# Mutational analysis of a minibinder against a YjbF family lipoprotein

The target was a YjbF family lipoprotein from a Betaproteobacteria bacterium.

Target sequence: MLSSRVLAAVLCCAPLAAPDAACGAQLSDAEIGEICAQAEDAAHCGRLVEGAQLKRLPNLARREGNALMISLFPSGVATFTDSDDPVDGRSYSLWDYLDGINAVLVYATAGDKASFTLLTRSNNRRYELPTEPQLSPDRQRLATVDVCQTQCSKEIAIWRITPESLRKELVWNASGWADATAKWKDPETLAIEYSVDGATAAATVERKLSDPSWKRVQ

Starting binder sequence: MKNFHFGKVSILMAKAVFRLAVELGLVEPEQEEDFIKLVQFLAENGDDDDDVEYNGDSNLEVNPELISSIRKIFKYFYYKGGLRRRRQ

The two are predicted to dock like this:
Amino acid sequence: MLSSRVLAAVLCCAPLAAPDAACGAQLSDAEIGEICAQAEDAAHCGRLVEGAQLKRLPNLARREGNALMISLFPSGVATFTDSDDPVDGRSYSLWDYLDGINAVLVYATAGDKASFTLLTRSNNRRYELPTEPQLSPDRQRLATVDVCQTQCSKEIAIWRITPESLRKELVWNASGWADATAKWKDPETLAIEYSVDGATAAATVERKLSDPSWKRVQ
Amino acid sequence: MKNFHFGKVSILMAKAVFRLAVELGLVEPEQEEDFIKLVQFLAENGDDDDDVEYNGDSNLEVNPELISSIRKIFKYFYYKGGLRRRRQ
Repeated sequence: MLSSRVLAAVLCCAPLAAPDAACGAQLSDAEIGEICAQAEDAAHCGRLVEGAQLKRLPNLARREGNALMISLFPSGVATFTDSDDPVDGRSYSLWDYLDGINAVLVYATAGDKASFTLLTRSNNRRYELPTEPQLSPDRQRLATVDVCQTQCSKEIAIWRITPESLRKELVWNASGWADATAKWKDPETLAIEYSVDGATAAATVERKLSDPSWKRVQ
Repeated sequence: MKNFHFGKVSILMAKAVFRLAVELGLVEPEQEEDFIKLVQFLAENGDDDDDVEYNGDSNLEVNPELISSIRKIFKYFYYKGGLRRRRQ
């Protein structure tokens, strides 16, 4: 366990915390990285992260062998069952809970390929995402950034969240970029840091969602 | 997956590794330039674990624990799909 800055004591069991509210701090990227340092492959990393998340969120989900069972709101269960198919086998593990939109992020692996399934607990709908999404400050949108040197779609996508669905709203083609990360500056502005192939410095751009360069998905 | 040969990683990926390393207390914020060079060296040379020798002129103290920690961070980004192996 790495030493960390002194945290103020926080009473995590306040009466306003629902039974499925997190007890303890959300896992940081560094903590997940330390957990996955022990992993032998992507599926194993997913299972180790799941173990930590189940301890934080004991009423959200449970694991029974090959089945990850996620509590729906206000009732019911959604089940993700692993497949041992040597060609199309898949492993599903609890990755995170996005309490701002009452959604569970499930980490899916097939061999060395990883992706994410977002499950909205209120209506039991599943959405495939290429990368870990980022929730906007107003909780109305998700951003996904699928930009890498090779074998990525070179796409930055904005997804609109409604009570009934998650729909891809805007798409930006990052052709020519070798990497990118994004952060919401505000509910209508994405701050993007990127690099082109061979660059020795990163560049930045801010993109408002109203910018006409976005392809608007109808 | 014992052989992680990522080749030249982007400056942005190297900065992401640096940010985690600072958060973990492995390096200081002032060491970014030297750390990025080390990260790019390790990514290009893989983790074959034999005679890894870092020859950079650096104000960063490079020891086996730091190298091991950087390789653990590589695994994290690889499992999330942000870091790709070099095609063999």

All structures and binding outcomes described here were predicted by computation rather than measured.

1. The first candidate carried I11V/L12N/F18H in helix 1 of the binder. I11 had rested against target T200 and A201, L12 had lain against target D179, A180, E193 and Y194, and F18 had made no lasting contact. Compared with the starting design, this binder showed a predicted gain in affinity and became the running best. V11 extended its reach to target A202, while N12 kept the leucine's neighbours and added a hydrogen bond from its backbone to target S195. H18 stayed off the interface. Binder M13 also met target D179, and binder K15 formed a salt bridge with target E193. A polar residue at position 12 may suit this acidic surface better than leucine, but the gain could not be assigned to any one mutation.

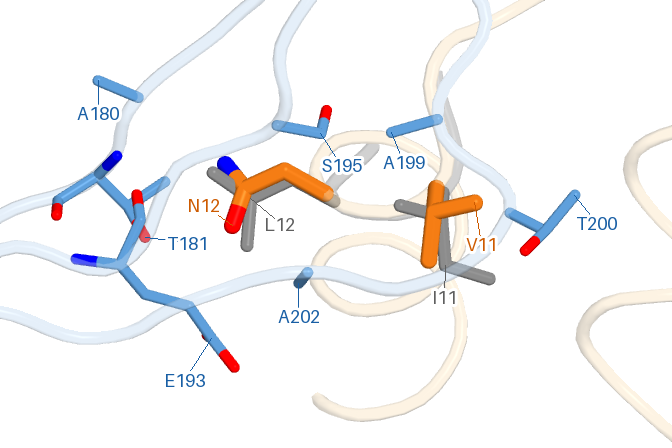
Binder mutations L12N and I11V with target A180, T181, E193, S195, A199, T200 and A202, showing old side chains in gray, new ones in orange and target residues in blue. Here and below, any dashes link polar atoms that lie close in one sampled model; the text counts only contacts that most of the models share.

2. K15L replaced the helix 1 lysine that lay against target E193 and A202 and paired its charge with E193. When introduced into the binder, it had essentially no effect on predicted binding, and the running best was retained. The leucine only grazed those residues, and binder N12 rearranged its hydrogen bonds to engage the backbone of target E193 and S195. The salt bridge therefore seemed dispensable, perhaps because exposed ion pairs yield little net energy in water, or because N12 compensated.

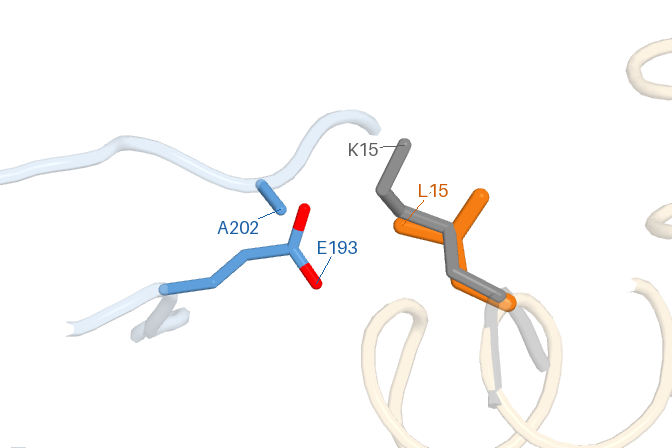
Binder mutation K15L with target E193 and A202.

3. L83F altered the binder loop that follows helix 3, where the leucine had no persistent contact with the target. Predicted affinity fell sharply, and the candidate was set aside. The phenylalanine did not engage the target either. Elsewhere, binder M13 lost touch with target D179, while binder N12 gained a hydrogen bond to D179 and left target A180. These small shifts did not explain so large a loss.

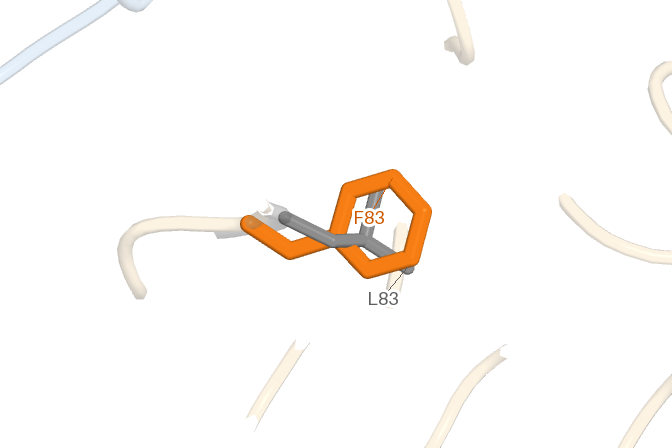
Binder mutation L83F, with no target residue near enough to be drawn.

4. K75W changed a lysine in binder helix 3 that donated hydrogen bonds to the backbone of target A37 and A39. The K75W form was predicted to grip the target far less tightly than the running best and was not kept. It could not be placed reliably on the target, so its contacts were unknown. A lysine amine on a flexible chain can reach several backbone carbonyls at the end of a helix, an arrangement that a bulky, rigid indole probably could not reproduce.

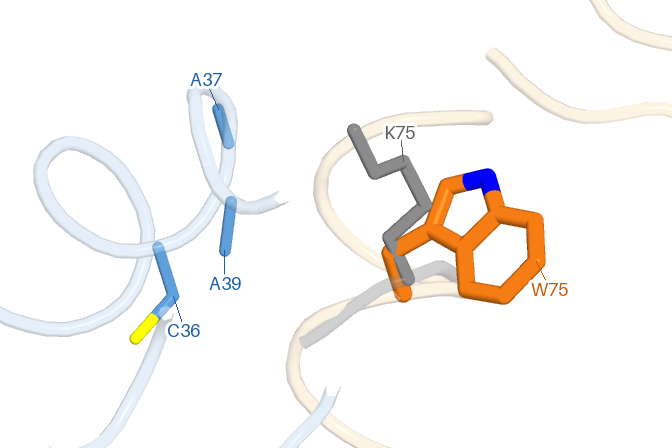
Binder mutation K75W with target C36, A37 and A39.

5. R85A shortened a residue in the binder's C-terminal loop that formed a salt bridge with target D112. Relative to the running best, this candidate showed about the same predicted affinity and was not adopted. The alanine made no stable contact, suggesting that an ion pair from this probably mobile tail contributed little. Binder N12 again lost contact with target A180, so that contact also appeared to be of little consequence.

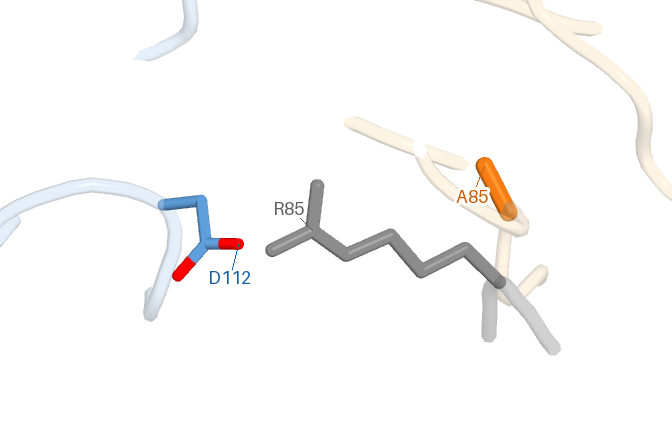
Binder mutation R85A with target D112.

6. K75L returned to the binder lysine that bonded to the backbone of target A37 and A39. The mutation impaired predicted binding, though less severely than tryptophan had, and K75 was retained. The leucine had no sustained contact with the target. Since both nonpolar replacements fared worse, the lysine's hydrogen bonds were probably valuable in themselves, with the bulk of tryptophan adding a further penalty.

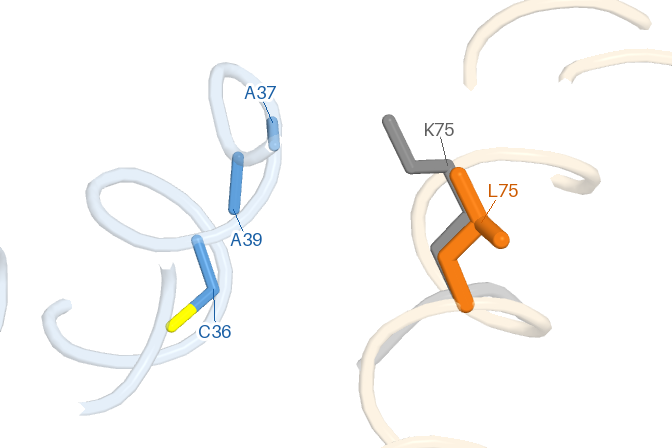
Binder mutation K75L with target C36, A37 and A39.

7. The next candidate combined N12F/K15A/L20F in binder helix 1. N12 had contacted target D179, A180 and E193 through S195, K15 had met target E193 and A202, and L20 had rested on target D29 and A30. Predicted affinity dropped steeply, and none of the mutations was carried forward. No dependable binding arrangement emerged. Because K15L had been tolerated, loss of the lysine's charge was an unlikely sole cause. Crowding by either phenylalanine was plausible, but their effects could not be separated.

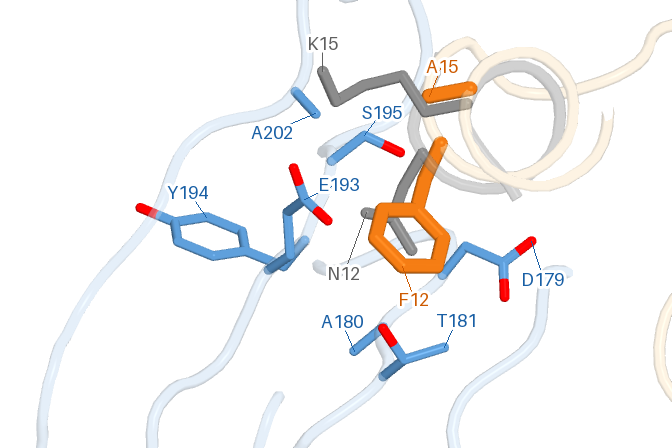
Binder mutations N12F and K15A with target D179, A180, T181, E193, Y194, S195 and A202.

8. K15R/Y79M/R84K altered three separate parts of the binder. K15 had paired with target E193, and R84 had leaned on target C148. Y79, in helix 3, had nestled among target A39, D41, A42 and C45, with hydrogen bonds from its side chain to the A39 backbone and from its own backbone to target Y107. This form was predicted to hold the target much more weakly and was discarded. Its position on the target was too uncertain to interpret. The lysine and arginine exchanges preserved charge, which made loss of the tyrosine the likeliest cause, although this candidate could not establish that.

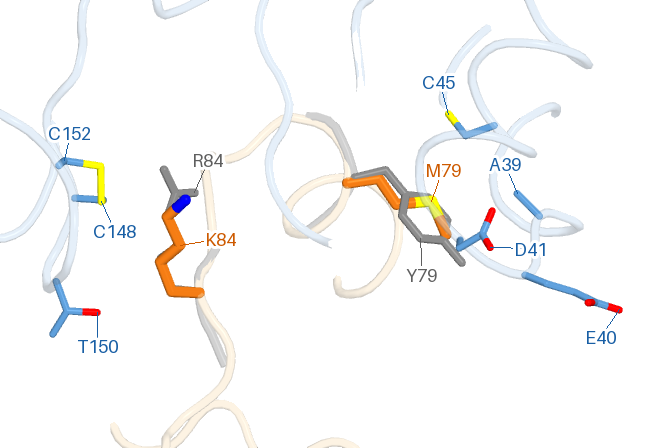
Binder mutations Y79M and R84K with target A39, E40, D41, C45, C148, T150 and C152.

9. L24F changed a leucine in binder helix 1 that sat against A30 and E34 on a target helix. In comparison with the running best, the binder showed a large predicted loss of affinity and was rejected. The phenylalanine kept those neighbours and also reached target L2 and G33, so broader contact did not translate into a better design. A rigid ring may have fitted poorly against the shallow surface formed by A30 and G33.

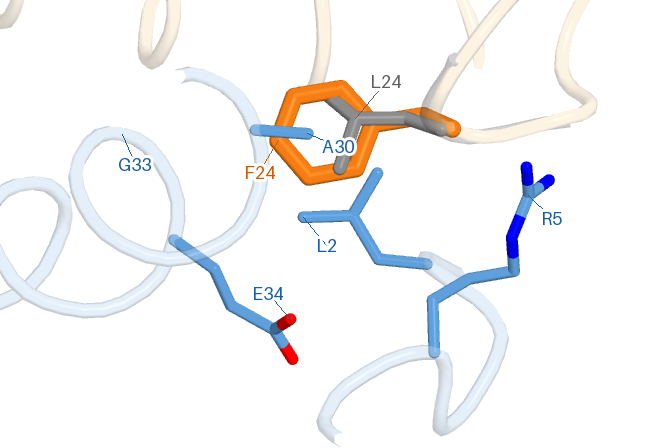
Binder mutation L24F with target L2, R5, A30, G33 and E34.

10. M13W enlarged a residue in binder helix 1 that touched target D179. It weakened predicted binding, and the methionine was kept. The tryptophan still met D179 but found no new partner. Its extra nonpolar bulk may have been of no use beside a charged carboxylate, although the contacts offered no clear explanation.

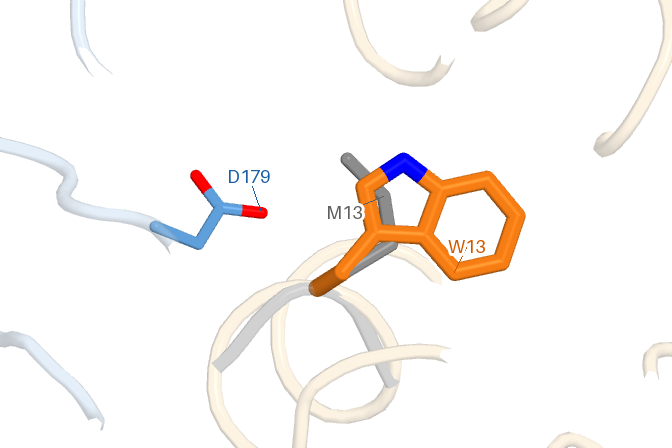
Binder mutation M13W with target D179.

11. L24M revisited the binder leucine that lay against target A30 and E34. Predicted affinity rose, and this candidate became the running best. The methionine preserved both contacts and added target G33. Phenylalanine had also reached G33, so the manner of contact probably mattered. An unbranched, flexible side chain could plausibly settle into the shallow space over the glycine without the strain imposed by a ring.

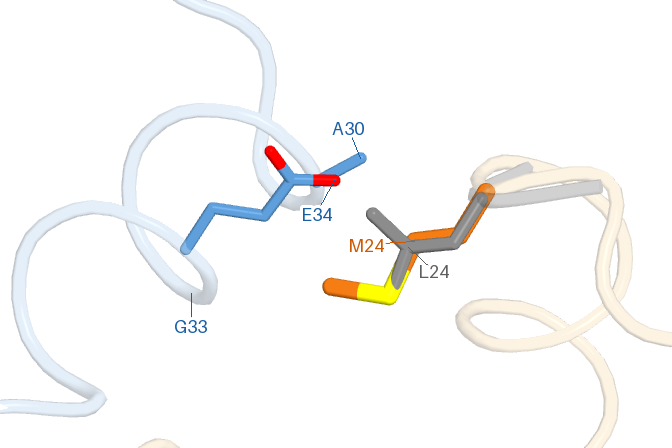
Binder mutation L24M with target A30, G33 and E34.

12. L20Y/Y79L/R85H was then made in the binder carrying M24. L20 had contacted target D29 and A30, and R85 had paired with target D112. Y79 had occupied the site lined by target C36, A39, D41, A42 and C45, with hydrogen bonds to target A39 and Y107. This form was expected to grip far less tightly, leaving the running best unchanged. No trustworthy model of the complex was obtained. The tolerance of R85A argued against the lost salt bridge as the cause. Removal of the ring at position 79 or addition of one at position 20 was more plausible, each echoing an earlier unfavorable combination.

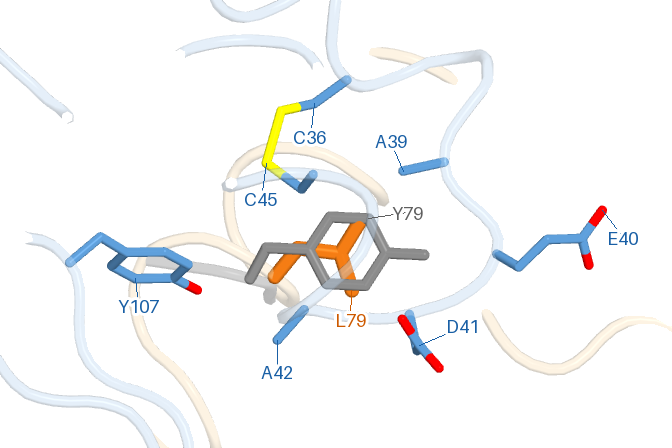
Binder mutation Y79L with target C36, A39, E40, D41, A42, C45 and Y107.

13. K72N replaced a lysine in binder helix 3 that rested against target A37 without forming a salt bridge. Against the running best, the candidate showed a gain in predicted affinity and took its place. The asparagine maintained the contact with A37, and a hydrogen bond appeared between the backbone of binder S10 and target Q149. A shorter, neutral side chain may have made the same contact at a lower cost in flexibility and desolvation. Its connection to the change at S10 was unclear.

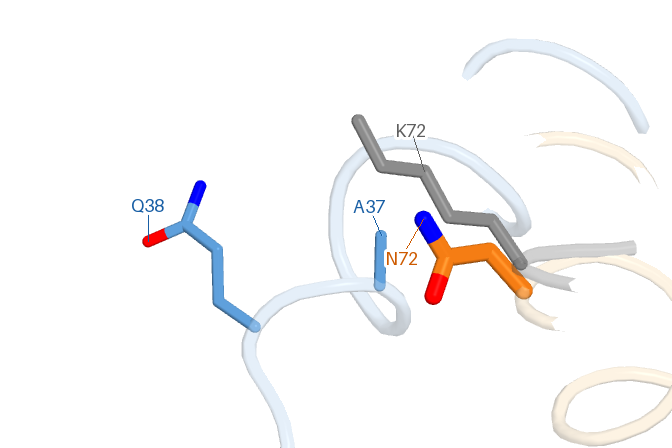
Binder mutation K72N with target A37 and Q38.

14. R84P altered the binder loop residue that leaned on target C148. When introduced, it reduced predicted binding and was not retained. The proline left C148 and only brushed target Q149 and T150. Binder S10 lost its bond to Q149 and binder M13 lost contact with target D179, although binder N12 gained a hydrogen bond to D179. Proline probably lacked the reach of arginine, and its constrained backbone may have redirected the loop.

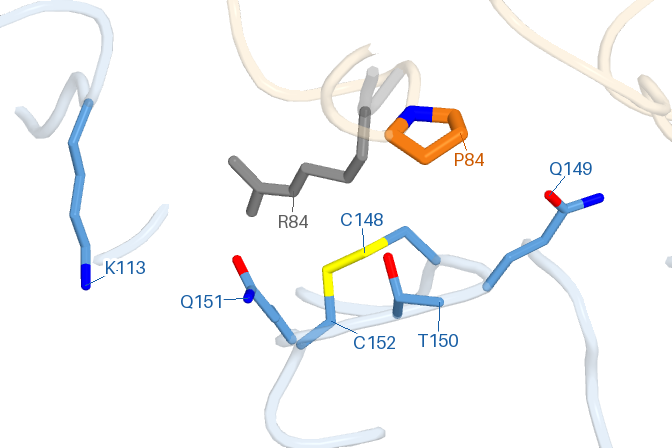
Binder mutation R84P with target K113, C148, Q149, T150, Q151 and C152.

15. Y79M, made alone, replaced the binder tyrosine that sat among target C36, A39, D41, A42 and C45 and bonded to target A39 and Y107. Predicted affinity declined sharply, and the running best stood. The methionine kept most of these neighbours and the bond from its backbone to Y107, but lost the contact with C36 and the hydrogen bond to the A39 backbone. Binder S10 also lost its bond to target Q149, and binder M24 slipped off target G33. The site thus appeared to need the tyrosine's ring, its hydroxyl or both, consistent with the losses in candidates 8 and 12.

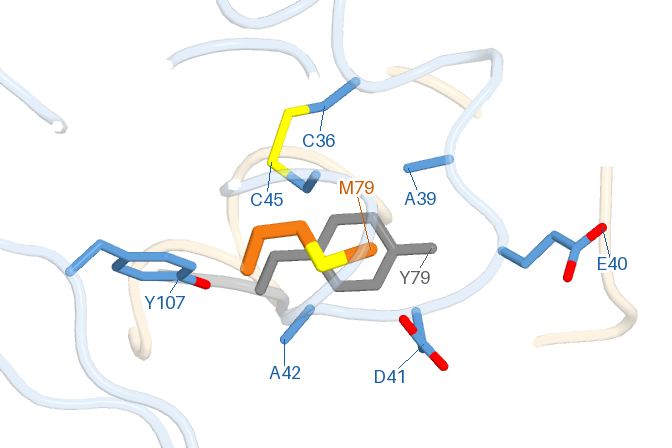
Binder mutation Y79M with target C36, A39, E40, D41, A42, C45 and Y107.

The best design overall was candidate 13, which carried I11V/L12N/F18H/L24M/K72N. It was predicted to bind far better than the starting design, and its interface was modelled with confidence.

Final binder sequence: MKNFHFGKVSVNMAKAVHRLAVEMGLVEPEQEEDFIKLVQFLAENGDDDDDVEYNGDSNLEVNPELISSIRNIFKYFYYKGGLRRRRQ

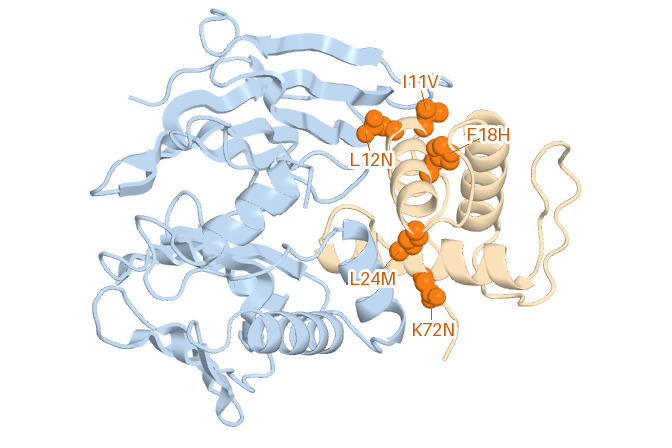
The whole final complex, with the target in pale blue, the binder in pale orange and side chains that differ from the starting design as orange spheres.

The predictions favored a binder anchored through helix 3, with tyrosine at position 79 filling the site between target C36 and C45 and lysine at position 75 bonding to the backbone of target A37 and A39. Nearby, short, neutral asparagine was preferred to lysine at binder position 72, and flexible methionine at position 24 best suited target A30 and G33. Against the target surface around D179, E193 and T200 through A202, they favored binder V11 and N12, supported only as a set with H18. Arginine was preferred to proline at binder position 84, beside target C148, whereas the salt bridges from binder positions 15 and 85 were individually dispensable. The predictions argued against replacing binder Y79 or K75 with nonpolar residues and against aromatic substitutions at binder positions 13, 24 and 83, with weaker evidence against rings at positions 12 and 20.